# A nanobody against tRNA pseudouridine(55) synthase

The target is tRNA pseudouridine(55) synthase from Kickxellomycotina, possibly a single domain of it.

Target sequence: MKTYSCLIWVNYPISPEKLQSLEKYINEPLVLDQNTPIRVLHRRSPGIRKKTIYSMKLTHLEGLFYQLVLTTQAGTYIKEFVHGDVGRTEPSLRSLIDNQTADIFELDVIDIDLEFP

Starting nanobody, numbered sequentially like the target: QVQLQESGGGLVQAGGSLRVSCAASGRPISRFVNAWFRQAPGKEREFLAAMNRAGSTKYGDSVRGRFTISRDYAKNSVDLQLDGLRPEDTAVYYCAAMKLTIVGGRFGLDKYWGQGTQVTVSS

The predicted pose of the binder on its target:
């Protein structure tokens, strides 16, 4: 498993009701059908892979910025989960927030298997 | 710690232009997501523009095409060029520096704000 902290930008505020409706995914796994992202097709074989989001938490930070904390199956494409990759990742954060535009603006990766000296 | 100070505000006629600047001290601006917001009296703070560490930008709908965010690394500043100004752009303009953090295994966000600079647009 890998854990990510993302700074997400959206094109208009997500309603408090929608944010509340997403709280179930803190504990309910979400299974994606994820096509090979368009951005990597030049070097990766095309195909659809099932990937699991084990936990997802979305929190408002400031203005149009939100924090997205994800714990995912290894090999999950996080950028495409956020923006949907023109429907090539389903579900996506975008589809879960009523198809609002959503993009990763910053991403930090915590590799739980990584050891530091 | 980073400290931010806005400047360049003032009075300008509708249709005019103004450049507001955000000088940073203590740490390089390149270490942060840099953003501009504004707040008029009695209104919520409104997002205007942001630039991530890689230089990609996002703009609020009300200012897209009129405002431009940029960095001056030599002056360690983040600037916002305000073009096509309208009376409804009258507000205090704030810059922010934001950084995702991991402290003790917890994910968070450090936010640093400037004091603001007043922009007033007359008809």
């Amino acid at each position: 498993m890998k854990t990510y902290s993302c700074l997400i930008w959206v094109n208009y505020p997500i309603s408090p009701e929608k944010l509340q409706s997403l709280e179930k995914y803190i504990n309910e796994p979400l299974v994606l059908d994820q096509n090979t992202p368009i951005r990597v097709l030049h070097r990766r074989s095309p195909g659809i892979r099932k990937k699991t989001i084990y936990s997802m938490k979305l929190t408002h930070l400031e203005g149009l910025f939100y924090q997205l904390v994800l714990t995912t199956q290894a090999g999950t494409y996080i950028k495409e989960f956020v923006h949907g990759d023109v429907g090539r990742t389903e579900p996506s954060l975008r589809s879960l927030i009523d198809n609002q535009t959503a993009d990763i603006f910053e991403l930090d990766v915590i590799d739980i298997d990584l050891e530091f000296p | 710690q980073v400290q931010l100070q806005e400047s360049g505000g003032g009075l300008v006629q509708a249709g005019g232009s103004l450049r507001v600047s955000c000088a940073a001290s203590g740490r390089p601006i390149s270490r942060f997501v840099n953003a501009w917001f504004r707040q008029a009296p009695g209104k919520e703070r409104e997002f205007l523009a942001a630039m991530n560490r890689a230089g990609s930008t996002k703009y609020g709908d009300s200012v897209r095409g009129r405002f431009t965010i940029s960095r001056d690394y030599a002056k360690n500043s983040v600037d916002l060029q305000l073009d096509g100004l309208r009376p409804e752009d009258t507000a205090v303009y704030y810059c922010a520096a934001m950084k995702l953090t991991i402290v003790g295994g917890r994910f968070g966000l450090d936010k640093y704000w400037g004091q603001g600079t007043q922009v007033t647009v007359s008809s």

All structures and effects described here come from computation, and none has been measured in an experiment.

## The target strands bearing Phe105 and Val69

What happens when the binder's CDR1 gains a little bulk through p.Val33Ile? Predicted affinity is lower, so the starting design remains the baseline, the best design so far. Valine rests against target Leu7, Phe105 and Glu106, whereas isoleucine loses Leu7. Binder Leu100 also loses target Cys6, and binder Arg53 no longer nestles against target Glu106, suggesting that the extra carbon displaces its neighbours.

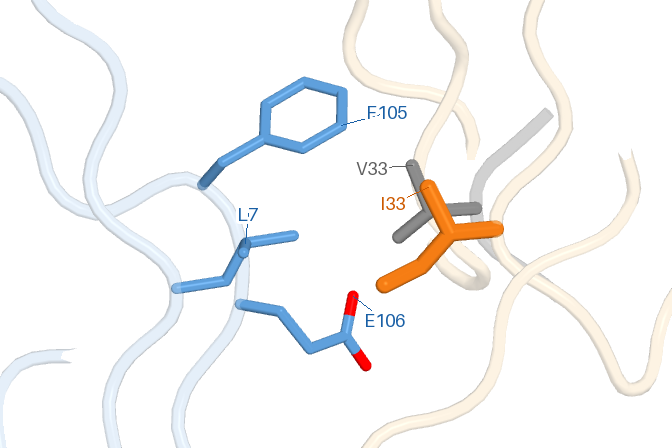
The p.Val33Ile swap near target Leu7, Phe105 and Glu106, with the old side chain in gray, the new one in orange and target residues in blue. Throughout, dashed lines are the polar contacts of just the one model drawn; a bond that most other predictions lack is treated as absent in the text.

How does a hydroxyl in CDR2, p.Ala50Ser, fare? It is expected to hurt greatly. Alanine lies against target Phe65 and Phe105, while the serine variant cannot be placed reliably on the target. A hydroxyl between these rings may give up water without finding a hydrogen-bond partner.

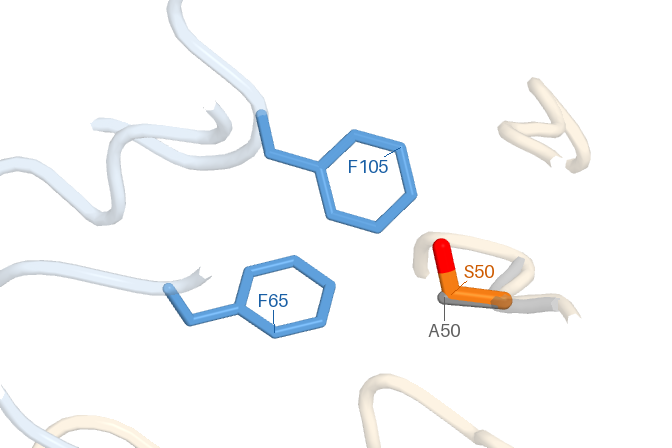
The p.Ala50Ser swap with target Phe65 and Phe105.

What about p.Phe107Leu in CDR3? Predicted affinity is about the same, and the baseline stands. Leucine keeps the ring's contacts with target Val69 and Ile110 but gives up Thr3 and Ser5, which apparently contribute little.

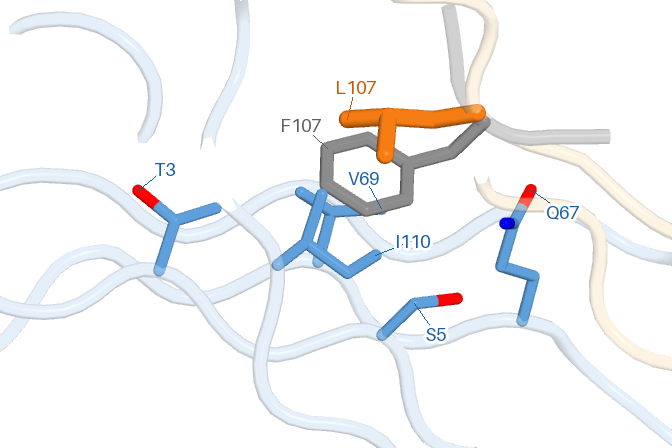
The p.Phe107Leu swap with target Thr3, Ser5, Gln67, Val69 and Ile110.

## The CDR2 face and binder position 107

What follows from removing a CDR2 charge with p.Lys58Leu? The variant is predicted to bind worse. Lysine lays its carbon chain against target Trp9 and Phe105 and forms a salt bridge with Asp103. Leucine keeps both rings and adds target Phe65, but the bridge disappears and binder Ala50 loses Phe65. The new hydrophobic contact seems a poor trade.

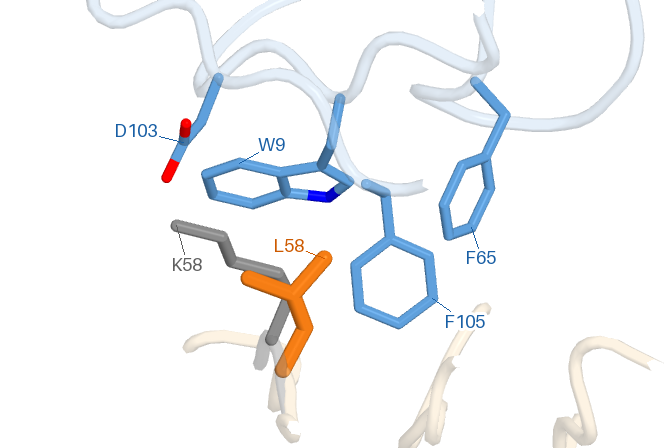
The p.Lys58Leu swap with target Trp9, Phe65, Asp103 and Phe105.

Does the unbranched p.Lys58Met behave differently? It is a much poorer predicted binder than the baseline, with no trustworthy placement on the target. Methionine resembles lysine in shape but, like leucine, cannot pair with target Asp103. Both steps point to the charge, though neither explains why methionine fares worse.

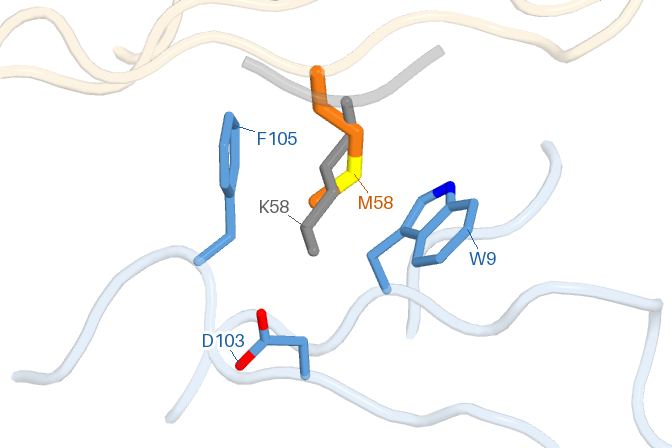
The p.Lys58Met swap with target Trp9, Asp103 and Phe105.

What does an aromatic ring do in CDR2, as in p.Asn52Tyr? Predicted affinity decreases sharply. Asparagine touches target Phe105 and Glu106 and hydrogen-bonds to the Phe105 backbone. The tyrosine variant's binding mode is uncertain, but such a long side chain probably cannot reproduce that close-range bond.

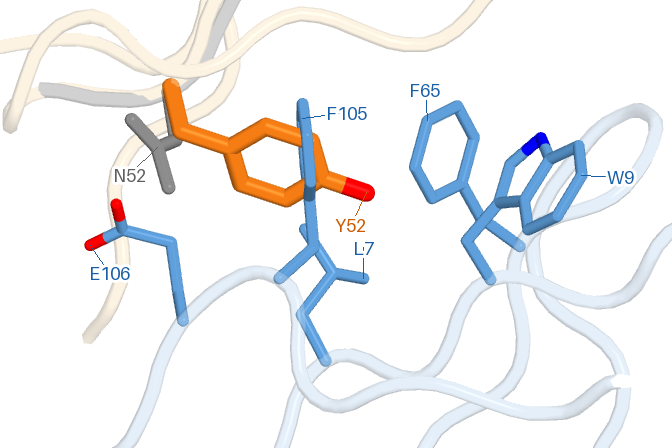
The p.Asn52Tyr variant laid onto the earlier design's pose, with target Leu7, Trp9, Phe65, Phe105 and Glu106.

How does CDR3 respond to p.Phe107Pro? Predicted affinity increases, and this design becomes the baseline. Proline touches target Val69 and Ile110 and drops Thr3 and Ser5, just as leucine did, while binder Leu100 loses target Leu7. These contacts do not explain the gain. Proline restricts the backbone, so it may hold the loop in a suitable shape.

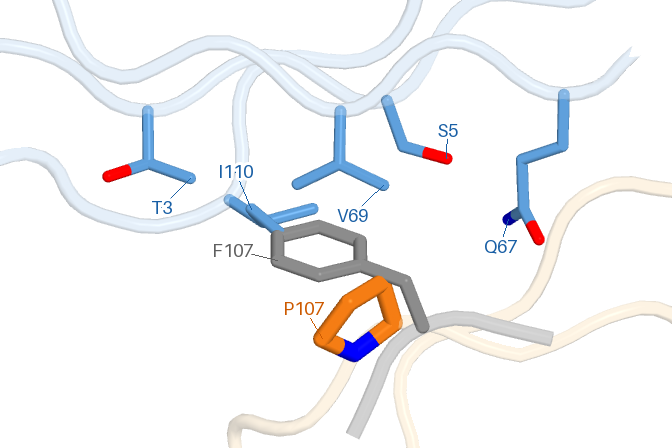
The p.Phe107Pro swap with target Thr3, Ser5, Gln67, Val69 and Ile110.

What of p.Asn52Leu, which exchanges an amide for a hydrocarbon of similar size? This swap is expected to hurt badly. Leucine still touches target Phe105 but loses the bond to its backbone and the contact with Glu106. Binder Arg53 loses a backbone hydrogen bond to target Glu106 and a salt bridge with Asp108, and binder Ala50 loses target Phe65. Binder Leu100 regains target Leu7, evidently too little to compensate. Together with tyrosine, this suggests that the amide anchors CDR2.

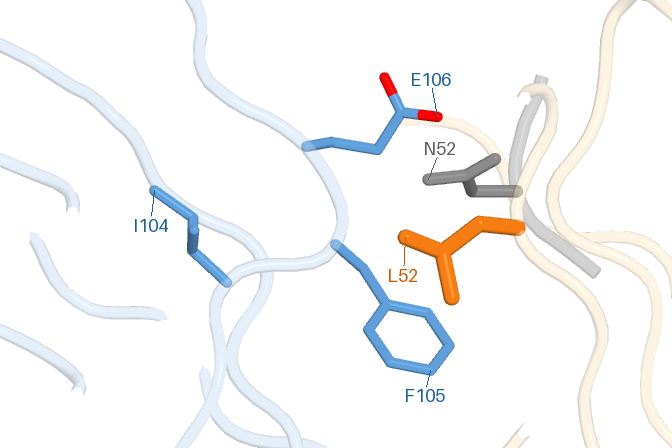
The p.Asn52Leu swap with target Ile104, Phe105 and Glu106.

Where does an acidic side chain, p.Ala50Glu, leave the design? Predicted affinity is far lower, and no dependable binding arrangement emerges. Replacing the methyl beside target Phe65 and Phe105 with a longer, charged group probably adds crowding to the cost of shedding water.

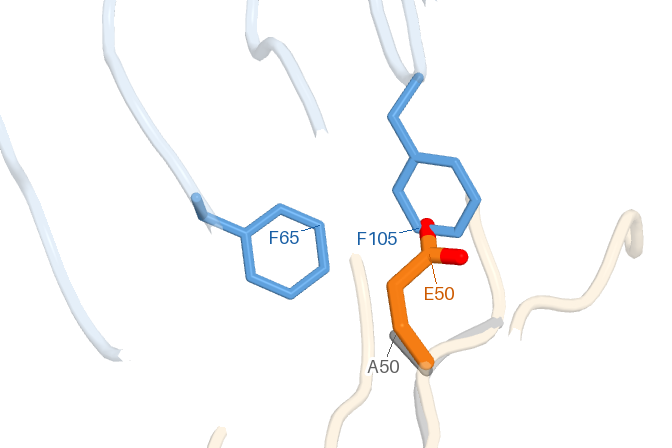
The p.Ala50Glu variant laid onto the earlier design's pose, with target Phe65 and Phe105.

## From target Leu61 to Phe105

What does p.Leu109Phe do in CDR3? The variant is a better predicted binder and becomes the baseline, retaining Pro107. Leucine touches only target Leu61, while phenylalanine also reaches Leu7. Binder Leu100 recovers target Leu7, the backbone of binder Gly108 hydrogen-bonds to target Gln67, and binder Lys111 settles against target Glu62. The larger ring plausibly fills a hydrophobic gap and seats the whole loop more closely.

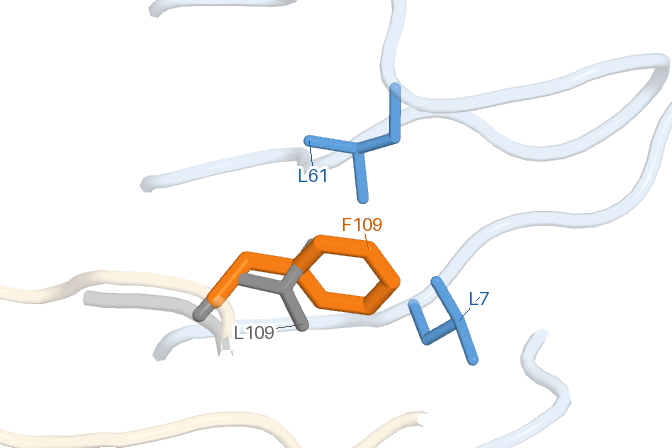
The p.Leu109Phe swap with target Leu7 and Leu61.

How does a positive charge, p.Ala50Lys, fare in CDR2? It is predicted to bind much worse, with no reliable placement. Serine, glutamate and lysine are all larger and more polar than alanine, so the space beside target Phe65 and Phe105 seems to favor something small and nonpolar, although size and polarity cannot be separated here.

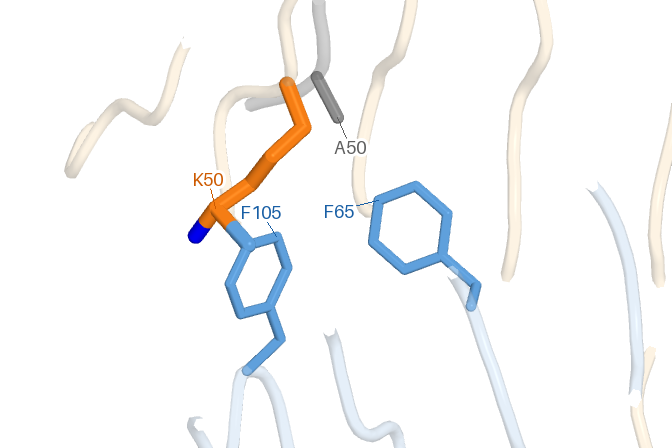
The p.Ala50Lys swap with target Phe65 and Phe105.

What happens next door with p.Met51Trp? Predicted affinity is essentially unchanged, so methionine stays. Both residues only graze target Phe105, and the added ring finds nothing more to hold.

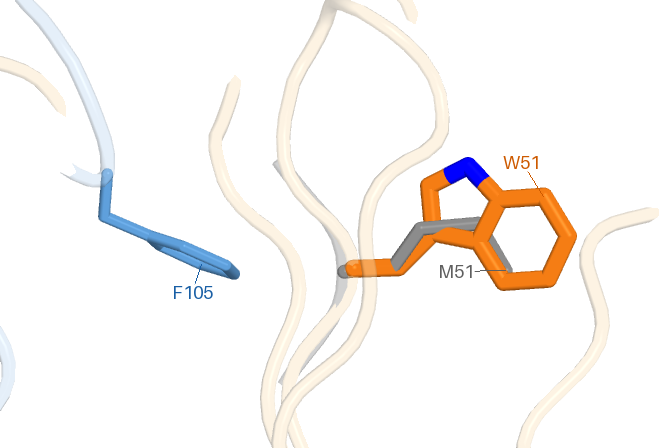
The p.Met51Trp swap with target Phe105.

And p.Ser56Asn, further along CDR2? The variant is predicted to bind about as well as the baseline, which is retained. Serine and asparagine alike hardly reach target Phe105, and the amide gains no partner on the target.

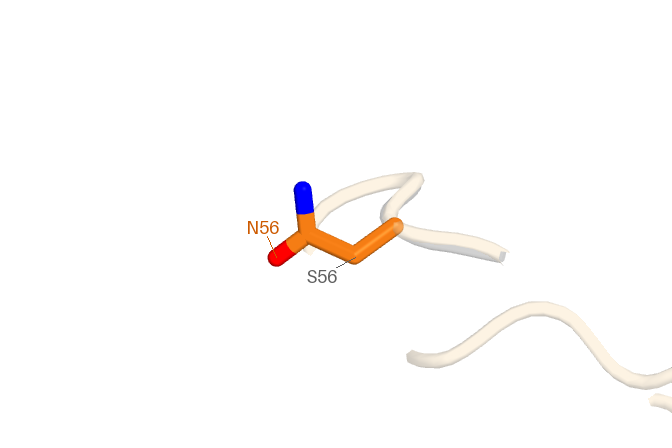
The p.Ser56Asn swap, with no target residue near enough to draw.

What if CDR1 takes a smaller, polar residue through p.Val33Ser? Predicted affinity holds about level, and valine stays. Serine keeps target Phe105, loses Leu7 and hydrogen-bonds to Glu106. Isoleucine also lost Leu7 but offered no such bond, so the polar contact may offset the lost packing.

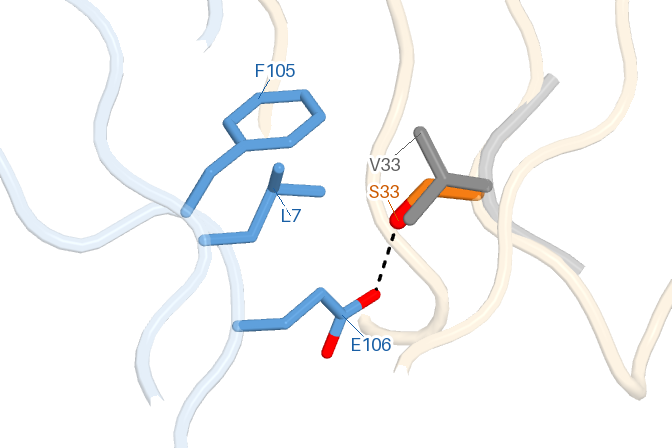
The p.Val33Ser swap with target Leu7, Phe105 and Glu106.

## CDR1 and the CDR3 loop

How does p.Ile102Thr affect the design? It is expected neither to help nor to hurt, and is not carried forward. Isoleucine leans on target Ile110, which the shorter threonine only brushes. Meanwhile, binder Arg45 gains a salt bridge with target Glu62. Either the changes cancel or neither matters much.

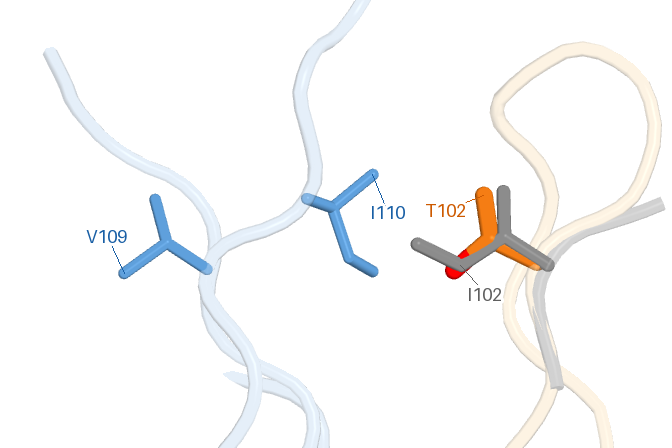
The p.Ile102Thr swap with target Val109 and Ile110.

What does the added hydroxyl of p.Phe32Tyr bring to CDR1? Predicted affinity scarcely moves, and the baseline stands. Neither ring makes lasting contact with the target, which likely explains the indifference.

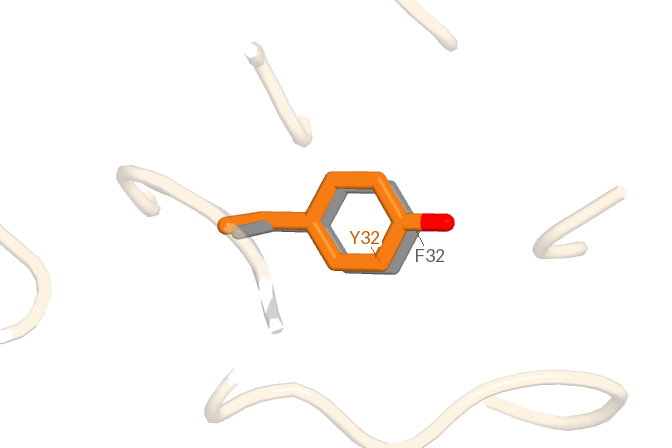
The p.Phe32Tyr swap, with no target residue near enough to draw.

What comes of a larger side chain in CDR3, p.Leu100Tyr? Predicted affinity decreases greatly. Leucine sits among target Cys6, Leu7, Gln67, Glu106 and Asp108. Tyrosine keeps only Asp108 and meets Ser5 and Ile110 instead. Binder Ile102 loses target Ile110, binder Gly108 loses its bond to target Gln67, and binder Lys111 no longer rests against target Glu62.

New contacts do form: binder Arg45 pairs with target Glu62, binder Phe109 touches target Gln67, and binder Lys111 bonds to the backbone of target Leu61. Even so, the ring appears too large for leucine's niche and seems to push the loop into a poorer fit.

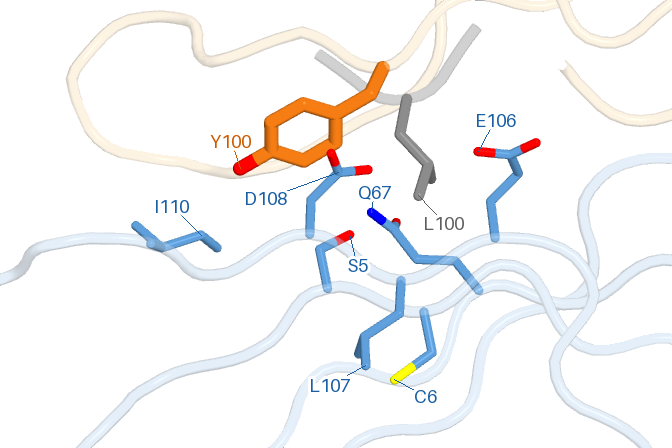
The p.Leu100Tyr swap with target Ser5, Cys6, Gln67, Glu106, Leu107, Asp108 and Ile110.

What about giving a CDR3 glycine a side chain, p.Gly105Ile? Predicted affinity is much the same, so glycine stays. Glycine skims target Ile110, whereas isoleucine rests on Ile112. This contact at the margin may be too exposed to add much.

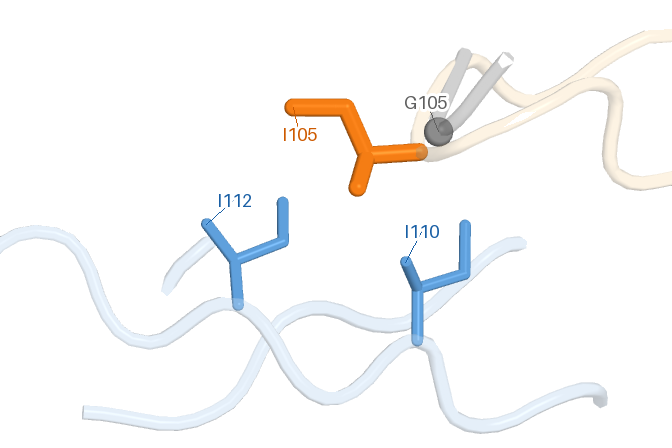
The p.Gly105Ile swap with target Ile110 and Ile112.

## What this target wants

The best design carries p.Phe107Pro and p.Leu109Phe. Its interface is modelled with confidence, and its predicted affinity is far higher than that of the starting nanobody.

Final sequence: QVQLQESGGGLVQAGGSLRVSCAASGRPISRFVNAWFRQAPGKEREFLAAMNRAGSTKYGDSVRGRFTISRDYAKNSVDLQLDGLRPEDTAVYYCAAMKLTIVGGRPGFDKYWGQGTQVTVSS

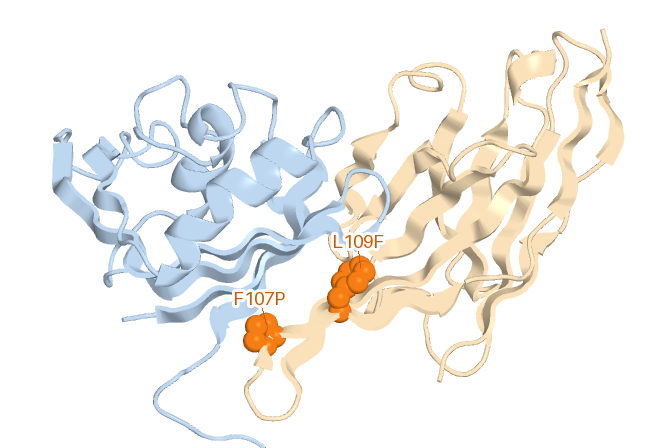
The whole final complex, with the target in pale blue, the binder in pale orange and side chains that differ from the start as orange spheres.

The predictions favor a binder that covers the target's hydrophobic strands and meets their polar groups precisely. In CDR2, that means a small, nonpolar Ala50 against target Phe65 and Phe105, the Asn52 amide on the target Phe105 backbone, and a positive Lys58 beside target Asp103. In CDR3, they favor a compact, aliphatic Leu100 near target Cys6 and Leu7, Pro107 over target Val69 and Ile110, and an aromatic Phe109 spanning target Leu7 and Leu61.

Other contacts persist but are not tested by any swap. Binder Phe47 covers target Trp9, Leu64 and Phe65, and binder Met98 also touches target Phe65. Binder Arg53 pairs with target Glu106, while binder Phe37, Lys111 and Trp113 surround target Glu62.

On the binder, the predictions argue against larger or polar residues at 50, losing the amide at 52 or the charge at 58, and extra bulk at 33 or 100. Position 33 accepts valine or serine, and the swaps tried at 32, 51, 56, 102 and 105 make little predicted difference.